# Substitutions in a minibinder against a DUF4440 domain-containing protein

The target is a DUF4440 domain-containing protein from Bacteroidota.

Target sequence: MKKHNTLLLMLFFTTIAFAQGAIENHKKQFQTLVQESFDEIWSKLEAKNIEKYYTKDFLLLEHGEVWNNDTIATYLNKAKLNLPIQKRVNKIEIIDVKVTNKTAWVAYHNYATISIDDKIIRKVHWLESATAILTDKGWKFDMLHSTRVKSE

Starting minibinder sequence: DDDLDELEDIGEDFIKDGYSRDEIIDLMREIIDELRKDDDEHAQTFLDDILAKLEDSDNLSYSELIDLLRQLIAVIRAIKDEFRAG

In silico complex, binder last:
């Protein structure tokens, strides 16, 4: 009797440990993916990198507006021409991620430091969520919603 | 918002056209006054540096004045809620 209960508890415990490991791997995977998408698209201001991270039908919901990849590319190309050069560095902190089959959602803090000539002119914080789909070229985001967090 | 949009547009116009040194300095002081309404510590410290340059010497070249105006326009853009997260 007690040996059977011990075996059942051990099997239950190992199943929990396996599920916890998968969750940790997904958080690491999506932390990397989100971080790279901001580094390669929004920090570098490179419209050519959009298709590596976003689906063709990607939607960005921010500031009460809906943007698509063409609107984003126009924004990046215009921003790239602005002087003086502003350096943007993002730091992504995952809140949670859930993967179901070939879809996922991820929620995260997005912190940015904006500087000119190595002097910080602004620090910004957003709360964001994104959905992703697994494509033949890997995970890509198909929607992102962002809300600016302001200090009280 | 509308005030910052207007100042950004005027600032870009001043960069493209040959306004006098006094007109440029007056515009920059107006921009700084408007930007002082923001409570971000980093932006305010950056503005202090620009204002000190305006007050410390009348030896700034026209090109240097235009460079400072460009920096003020960049601060306008940073303060406007136009930073896109993604």
């Amino acid at each position: 009797m007690k040996k059977h209960n011990t075996l059942l508890l051990m099997l239950f415990f190992t199943t929990i440990a396996f599920a916890q490991g998968a969750i940790e791997n997904h958080k690491k995977q999506f932390q990397t993916l989100v971080q790279e998408s901001f580094d390669e698209i929004w920090s570098k201001l490179e419209a050519k990198n959009i298709e590596k991270y976003y689906t063709k039908d990607f939607l960005l919901l921010e500031h009460g507006e809906v943007w698509n990849n063409d609107t984003i590319a126009t924004y990046l190309n215009k921003a790239k021409l602005n002087l003086p050069i502003q350096k943007r560095v993002n730091k992504i902190e995952i809140i949670d991620v859930k993967v179901t089959n070939k879809t996922a959602w991820v929620a995260y803090h997005n912190y940015a430091t904006i500087s000119i000539d190595d002097k910080i002119i602004r620090k910004v914080h957003w709360l964001e969520s994104a959905t992703a789909i697994l494509t033949d070229k890997g995970w890509k985001f198909d929607m992102l919603h962002s809300t600016r967090v302001k200090s009280e | 918002d509308d005030d910052l949009d207007e100042l950004e547009d005027i600032g870009e116009d001043f960069i493209k056209d040959g306004y006098s040194r006094d007109e440029i300095i007056d515009l920059m002081r107006e921009i700084i006054d408007e930007l002082r309404k923001d409570d971000d510590e980093h932006a305010q410290t950056f503005l202090d540096d620009i204002l000190a340059k305006l007050e410390d010497s009348d030896n700034l070249s026209y090109s240097e004045l235009i460079d400072l105006l460009r920096q003020l326009i960049a601060v306008i853009r940073a303060i406007k809620d136009e930073f896109r997260a993604g």

All structures and changes in binding described here are computed, not measured.

## H42D, A78Y and A85P

As a variant of the starting sequence, H42D/A78Y/A85P is predicted to be a weaker binder. In the parent, binder H42 rests against target I120 and K123, binder A78 meets target R122, and the backbone of binder A85 hydrogen-bonds to target E62 and R88. The variant cannot be placed reliably on the target, so contacts do not explain the loss.

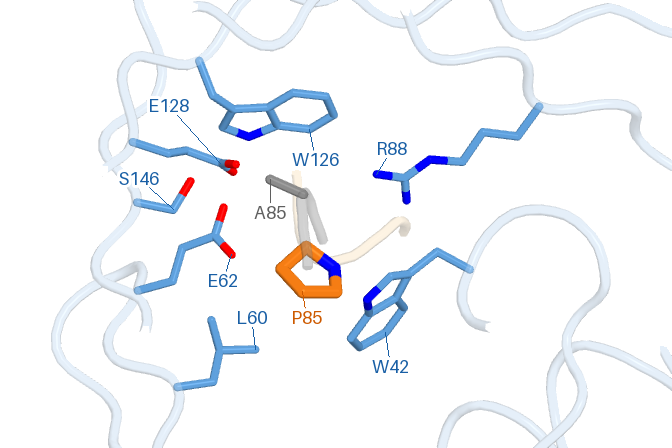
A85P near target E62, R88 and W126, with the old side chain gray, the new one orange and target residues blue. The close-ups each come from a single predicted structure, whose polar contacts are dashed; the description keeps to bonds found in a majority of the models.

## H42D, I76V and A85P

H42D/I76V/A85P is also expected to be inferior to the parent sequence. Binder I76, in helix 4, has no lasting contact with the target, and the variant's binding mode is again uncertain. The starting sequence remains the parent.

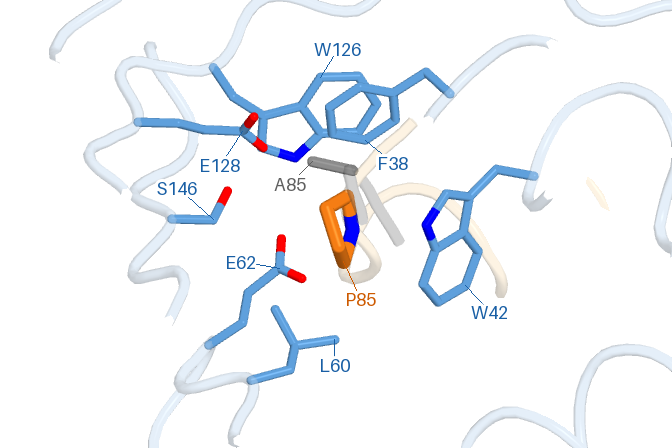
A85P beside target F38, W42, E62 and W126.

## H42D, Q71K and A85P

Compared with the parent sequence, H42D/Q71K/A85P is predicted to enhance affinity greatly. Binder Q71, in helix 4, only grazes target P84, whereas K71 lies along target P84 and I116 and forms a salt bridge with D117. Binder D42 hydrogen-bonds to the backbone of target K123. Binder P85 keeps the backbone bond to target R88 and meets F38, E62, E128 and S146.

Because H42D and A85P also occur in both preceding variants, the lysine probably makes the difference in this background: its long chain can cover a nonpolar surface while its charge reaches the aspartate. All three substitutions are carried forward.

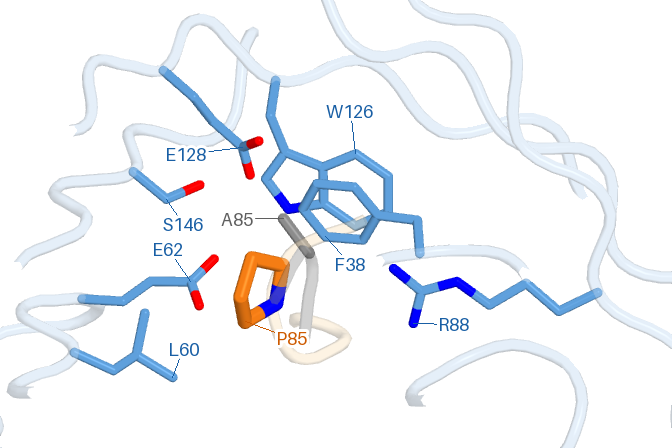
A85P among target F38, E62, R88, E128 and S146.

## I79A and R84V

For I79A/R84V, predicted affinity is far higher than that of the parent sequence. Binder I79 makes only marginal contact with target R122, and A79 makes no steady contact. In the terminal loop, binder R84 lies against target W42, H63, W67 and Y75 and pairs with E65, whereas V84 sits on target V124 and W126. Binder D81 gains salt bridges to target R122 and R148.

The loop appears to settle differently, with a compact nonpolar residue on a hydrophobic strand surface. Neither substitution is isolated, and both enter the parent.

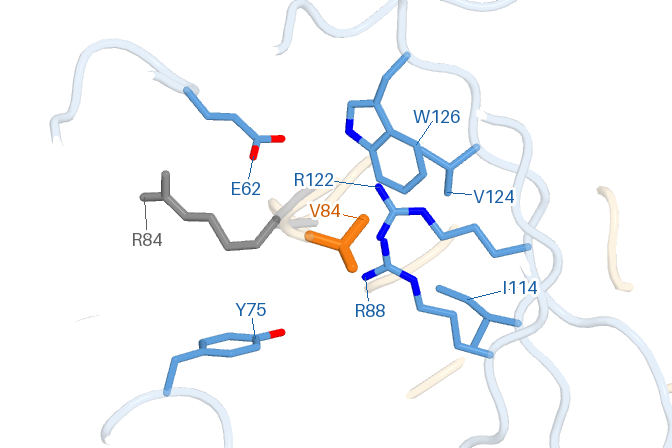
R84V with target Y75, R88, V124 and W126.

## A78Y and F83E

The predicted effect of A78Y/F83E on binding is negative. In helix 4, binder A78 touches only target R122, while Y78 also covers I114 and I121 and hydrogen-bonds to Q86. Binder F83 rests on target E62, H63 and W67, but E83 keeps only H63 and approaches the like-charged E65. The lost aromatic contact and the repulsion may outweigh what the tyrosine adds.

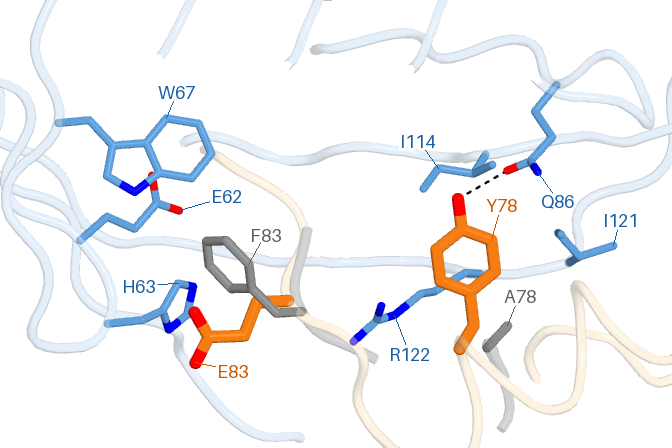
A78Y and F83E with target H63, W67, Q86, I114 and R122.

## A74V, A78Y and F83E

The A74V/A78Y/F83E substitutions are roughly neutral with respect to predicted affinity. Binder V74, in helix 4, retains the alanine's contact with target P84 and extends to I116. Binder Y78 behaves as before, and E83 now hydrogen-bonds to target H63. Only A74V distinguishes this variant from the previous one, so the larger nonpolar side chain plausibly offsets the loss. The parent is unchanged.

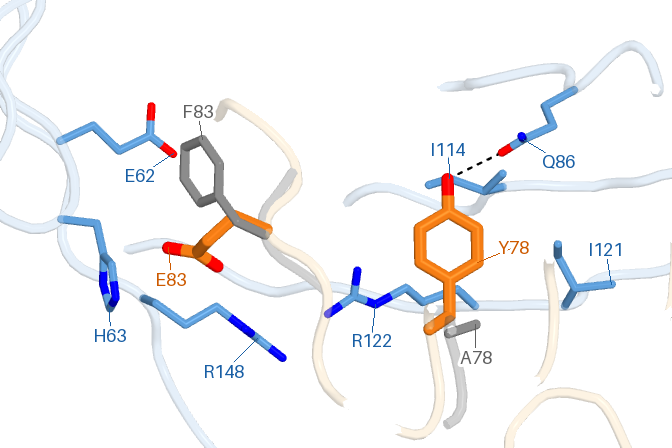
A78Y and F83E with target E62, H63, Q86 and I121.

## A43N and R70N

A43N/R70N is predicted to bind about as effectively as the parent sequence. Binder loop residue 43 touches target I121 as either alanine or asparagine, and binder residue 70 only skims target P84 in both forms. With little changed at the interface, neither substitution is retained.

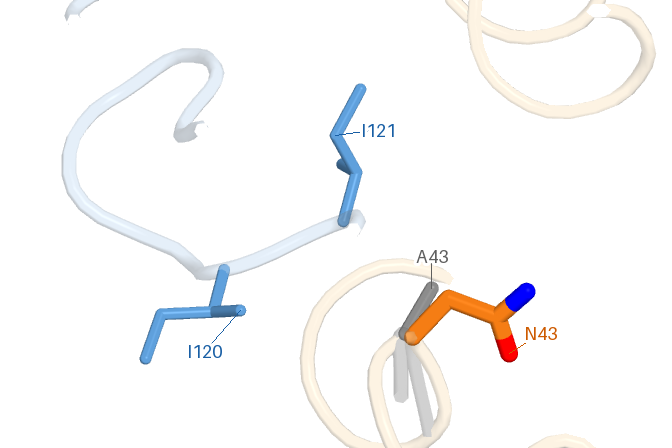
A43N next to target I120 and I121.

## T45D, A78Y and F83E

In terms of predicted binding, T45D/A78Y/F83E is inferior to the parent sequence. Binder T45, in helix 3, leans on target K119, but D45 hardly reaches it despite their opposite charges. Binder Y78 makes the same contacts as before, and E83 meets only target H63. The aspartate does not rescue the A78Y/F83E pair.

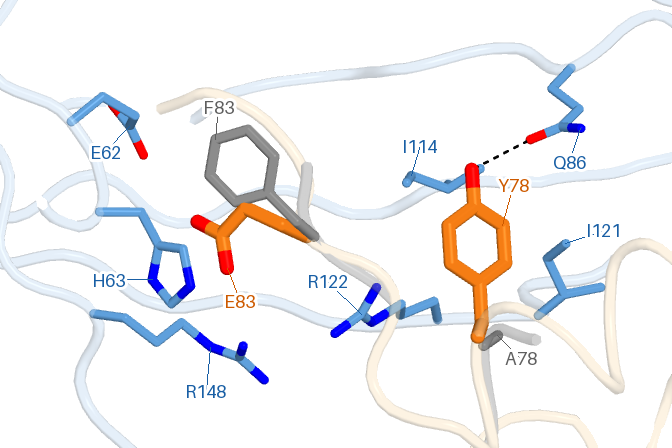
A78Y and F83E near target H63, Q86, I114 and R122.

## F46V, R70E and E82L

Relative to the parent sequence, F46V/R70E/E82L is predicted to reduce affinity sharply. In the parent, binder F46 in helix 3 spans target I116, K119 and I121, binder R70 is peripheral, and the backbone of binder E82 bonds to target R122. No dependable arrangement emerges for the variant. Losing the aromatic ring is a plausible cause, but is not isolated.

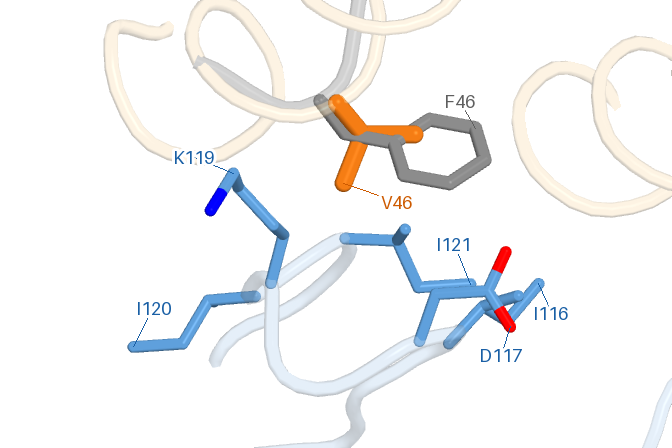
F46V, with the variant laid onto the parent's pose, near target I116, K119 and I121.

## A43V, F83V and P85E

Predicted affinity for A43V/F83V/P85E is far lower than for the parent sequence. Binder V43 loosens the contact with target I121, and V83 leaves the phenylalanine's site for target I114, V124 and W126. Binder P85 lies against target W42, W67 and Y75, whereas E85 sits among F38, W42, L60 and L144, close to the acidic E62 and E128. A carboxylate is probably costly in such hydrophobic, negatively charged surroundings.

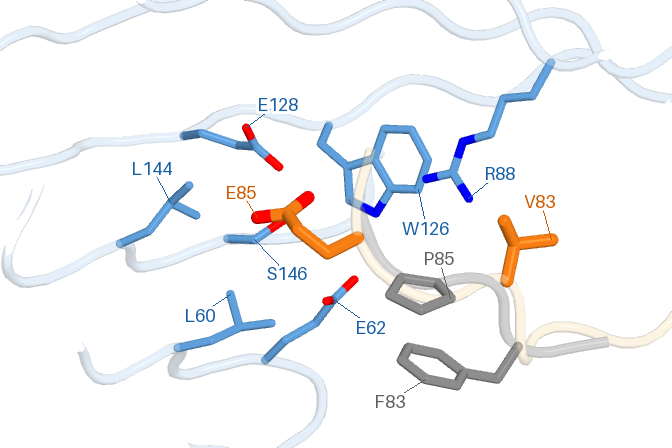
P85E and F83V with target L60, E62, W126, E128 and L144.

## A43S, T45S and F83Y

A43S/T45S/F83Y has a negative effect on modelled binding. Binder S43 still touches target I121, and S45 hydrogen-bonds to target K119. Binder Y83, however, abandons target E62, H63 and W67 for I114. This relocation may account for the loss, although the serines could contribute.

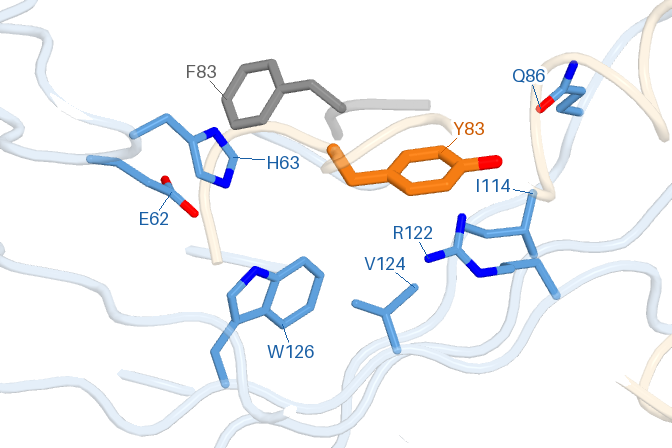
F83Y with target E62, H63, I114 and W126.

## D42S and K71Y

The D42S/K71Y substitutions greatly reduce predicted affinity. Binder S42 loses the aspartate's bond to the backbone of target K123 and only brushes that strand. Binder Y71 still covers target P84 and I116, but a hydrogen bond to D117 replaces the salt bridge. Binder T45 and D49 also lose their nonpolar contacts with target K119. Both charges may help to hold this part of the interface.

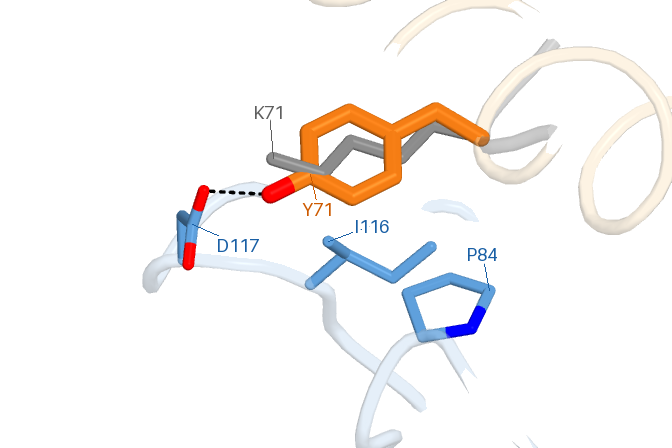
K71Y beside target P84, I116 and D117.

## E41L, K71W and V84I

E41L/K71W/V84I is predicted to be a much weaker binder than the parent sequence. Binder loop residue 41 remains marginal. Binder W71 turns to target K119, giving up P84, I116 and the salt bridge with D117, and binder F46 loses target I116. Binder I84 keeps target W126 and trades V124 for I114 and R122. Disruption around position 71 is a likely contributor.

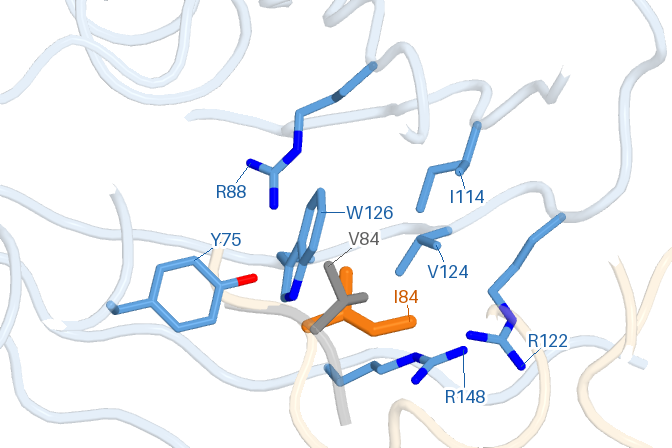
V84I with target I114, R122, V124 and W126.

## K71L and V84I

K71L/V84I is expected to be far inferior to the parent sequence in binding. Binder L71 preserves the contacts with target P84 and I116 but cannot pair with D117. Binder I84 leaves target V124 and W126, and binder D42 loses its bond to target K123. Nonpolar contact alone may be insufficient at position 71, though the isoleucine could share responsibility.

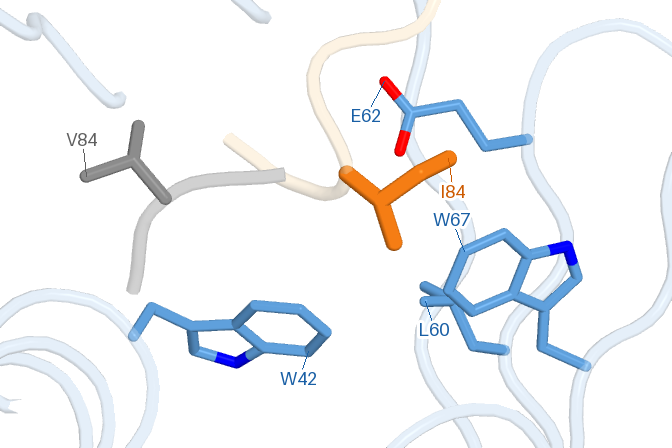
V84I, with the parent binder laid onto the new pose, near target W42, L60, E62 and W67.

## A43F, A74G and F83A

Compared with the parent sequence, A43F/A74G/F83A is predicted to reduce affinity severely. The substitutions add bulk beside target I121, remove the methyl group facing target P84 and delete the ring resting on target H63 and W67. Glycine may also destabilize helix 4. The modelled complex is too uncertain to separate these explanations.

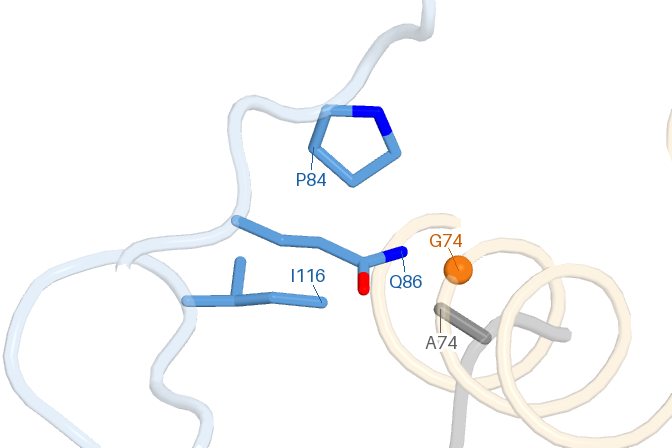
A74G near target P84, Q86 and I116.

## A74V, A78Y and G86L

For A74V/A78Y/G86L, predicted affinity is higher than that of the parent sequence. Binder V74 again adds target I116, and Y78 bonds to target Q86 while covering I114, I121 and R122. The terminal binder G86 offers only backbone bonds, to target E62 and N110. Binder L86 bonds through its backbone to target E62 and R88, and sets its side chain against F38, W42, L60 and L144.

Leucine seems well matched to this hydrophobic pocket. However, the variant differs from the neutral A74V/A78Y/F83E in keeping F83 as well as adding L86, so the gain cannot be assigned to leucine alone. All three substitutions are retained.

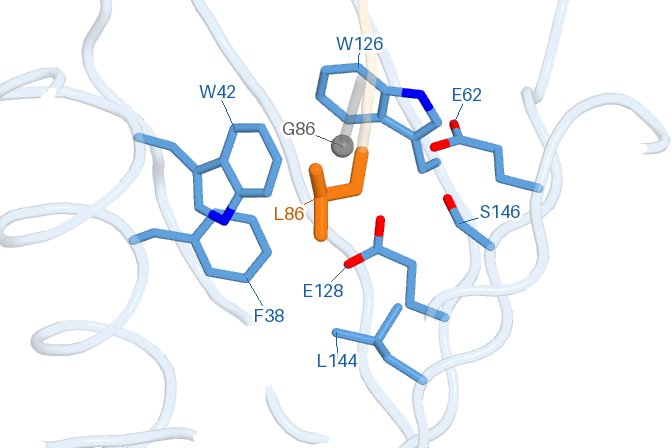
G86L among target F38, W42, E62 and L144.

## The resulting design

The best design carries H42D, Q71K, A74V, A78Y, I79A, R84V, A85P and G86L. It is predicted to bind far better than the starting sequence, with a confidently modelled interface.

Final sequence: DDDLDELEDIGEDFIKDGYSRDEIIDLMREIIDELRKDDDEDAQTFLDDILAKLEDSDNLSYSELIDLLRKLIVVIRYAKDEFVPL

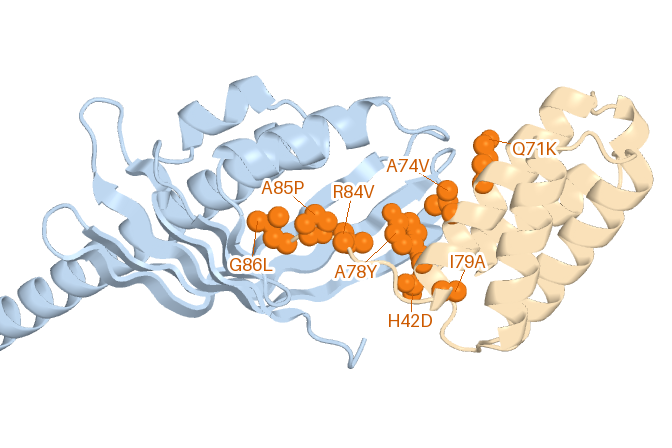
The final complex, with the target pale blue, the binder pale orange and side chains that differ from the start as orange spheres.

## What the target favors

Around target P84 and I114 to K123, the predictions favor nonpolar coverage supported by well-placed charges. Binder position 71 appears to need a long cationic side chain that reaches target D117. It is accompanied by an aromatic ring at binder position 46, valine at 74, and aspartates at 42 and 81 facing basic target residues. Tyrosine fits at binder position 78, although its own benefit is not established.

In the binder's terminal loop, the predictions favor phenylalanine at 83 against target H63, valine at 84 on target W126, proline at 85 against target W42, W67 and Y75, and leucine at 86 in the pocket by target F38, L60 and L144.

They disfavor variants that lose the lysine at 71, shrink 46 or 74, enlarge 84 to isoleucine, or put glutamate at 83 or 85 near the target's acidic residues. Because these substitutions occur in combinations, each individual preference remains an inference.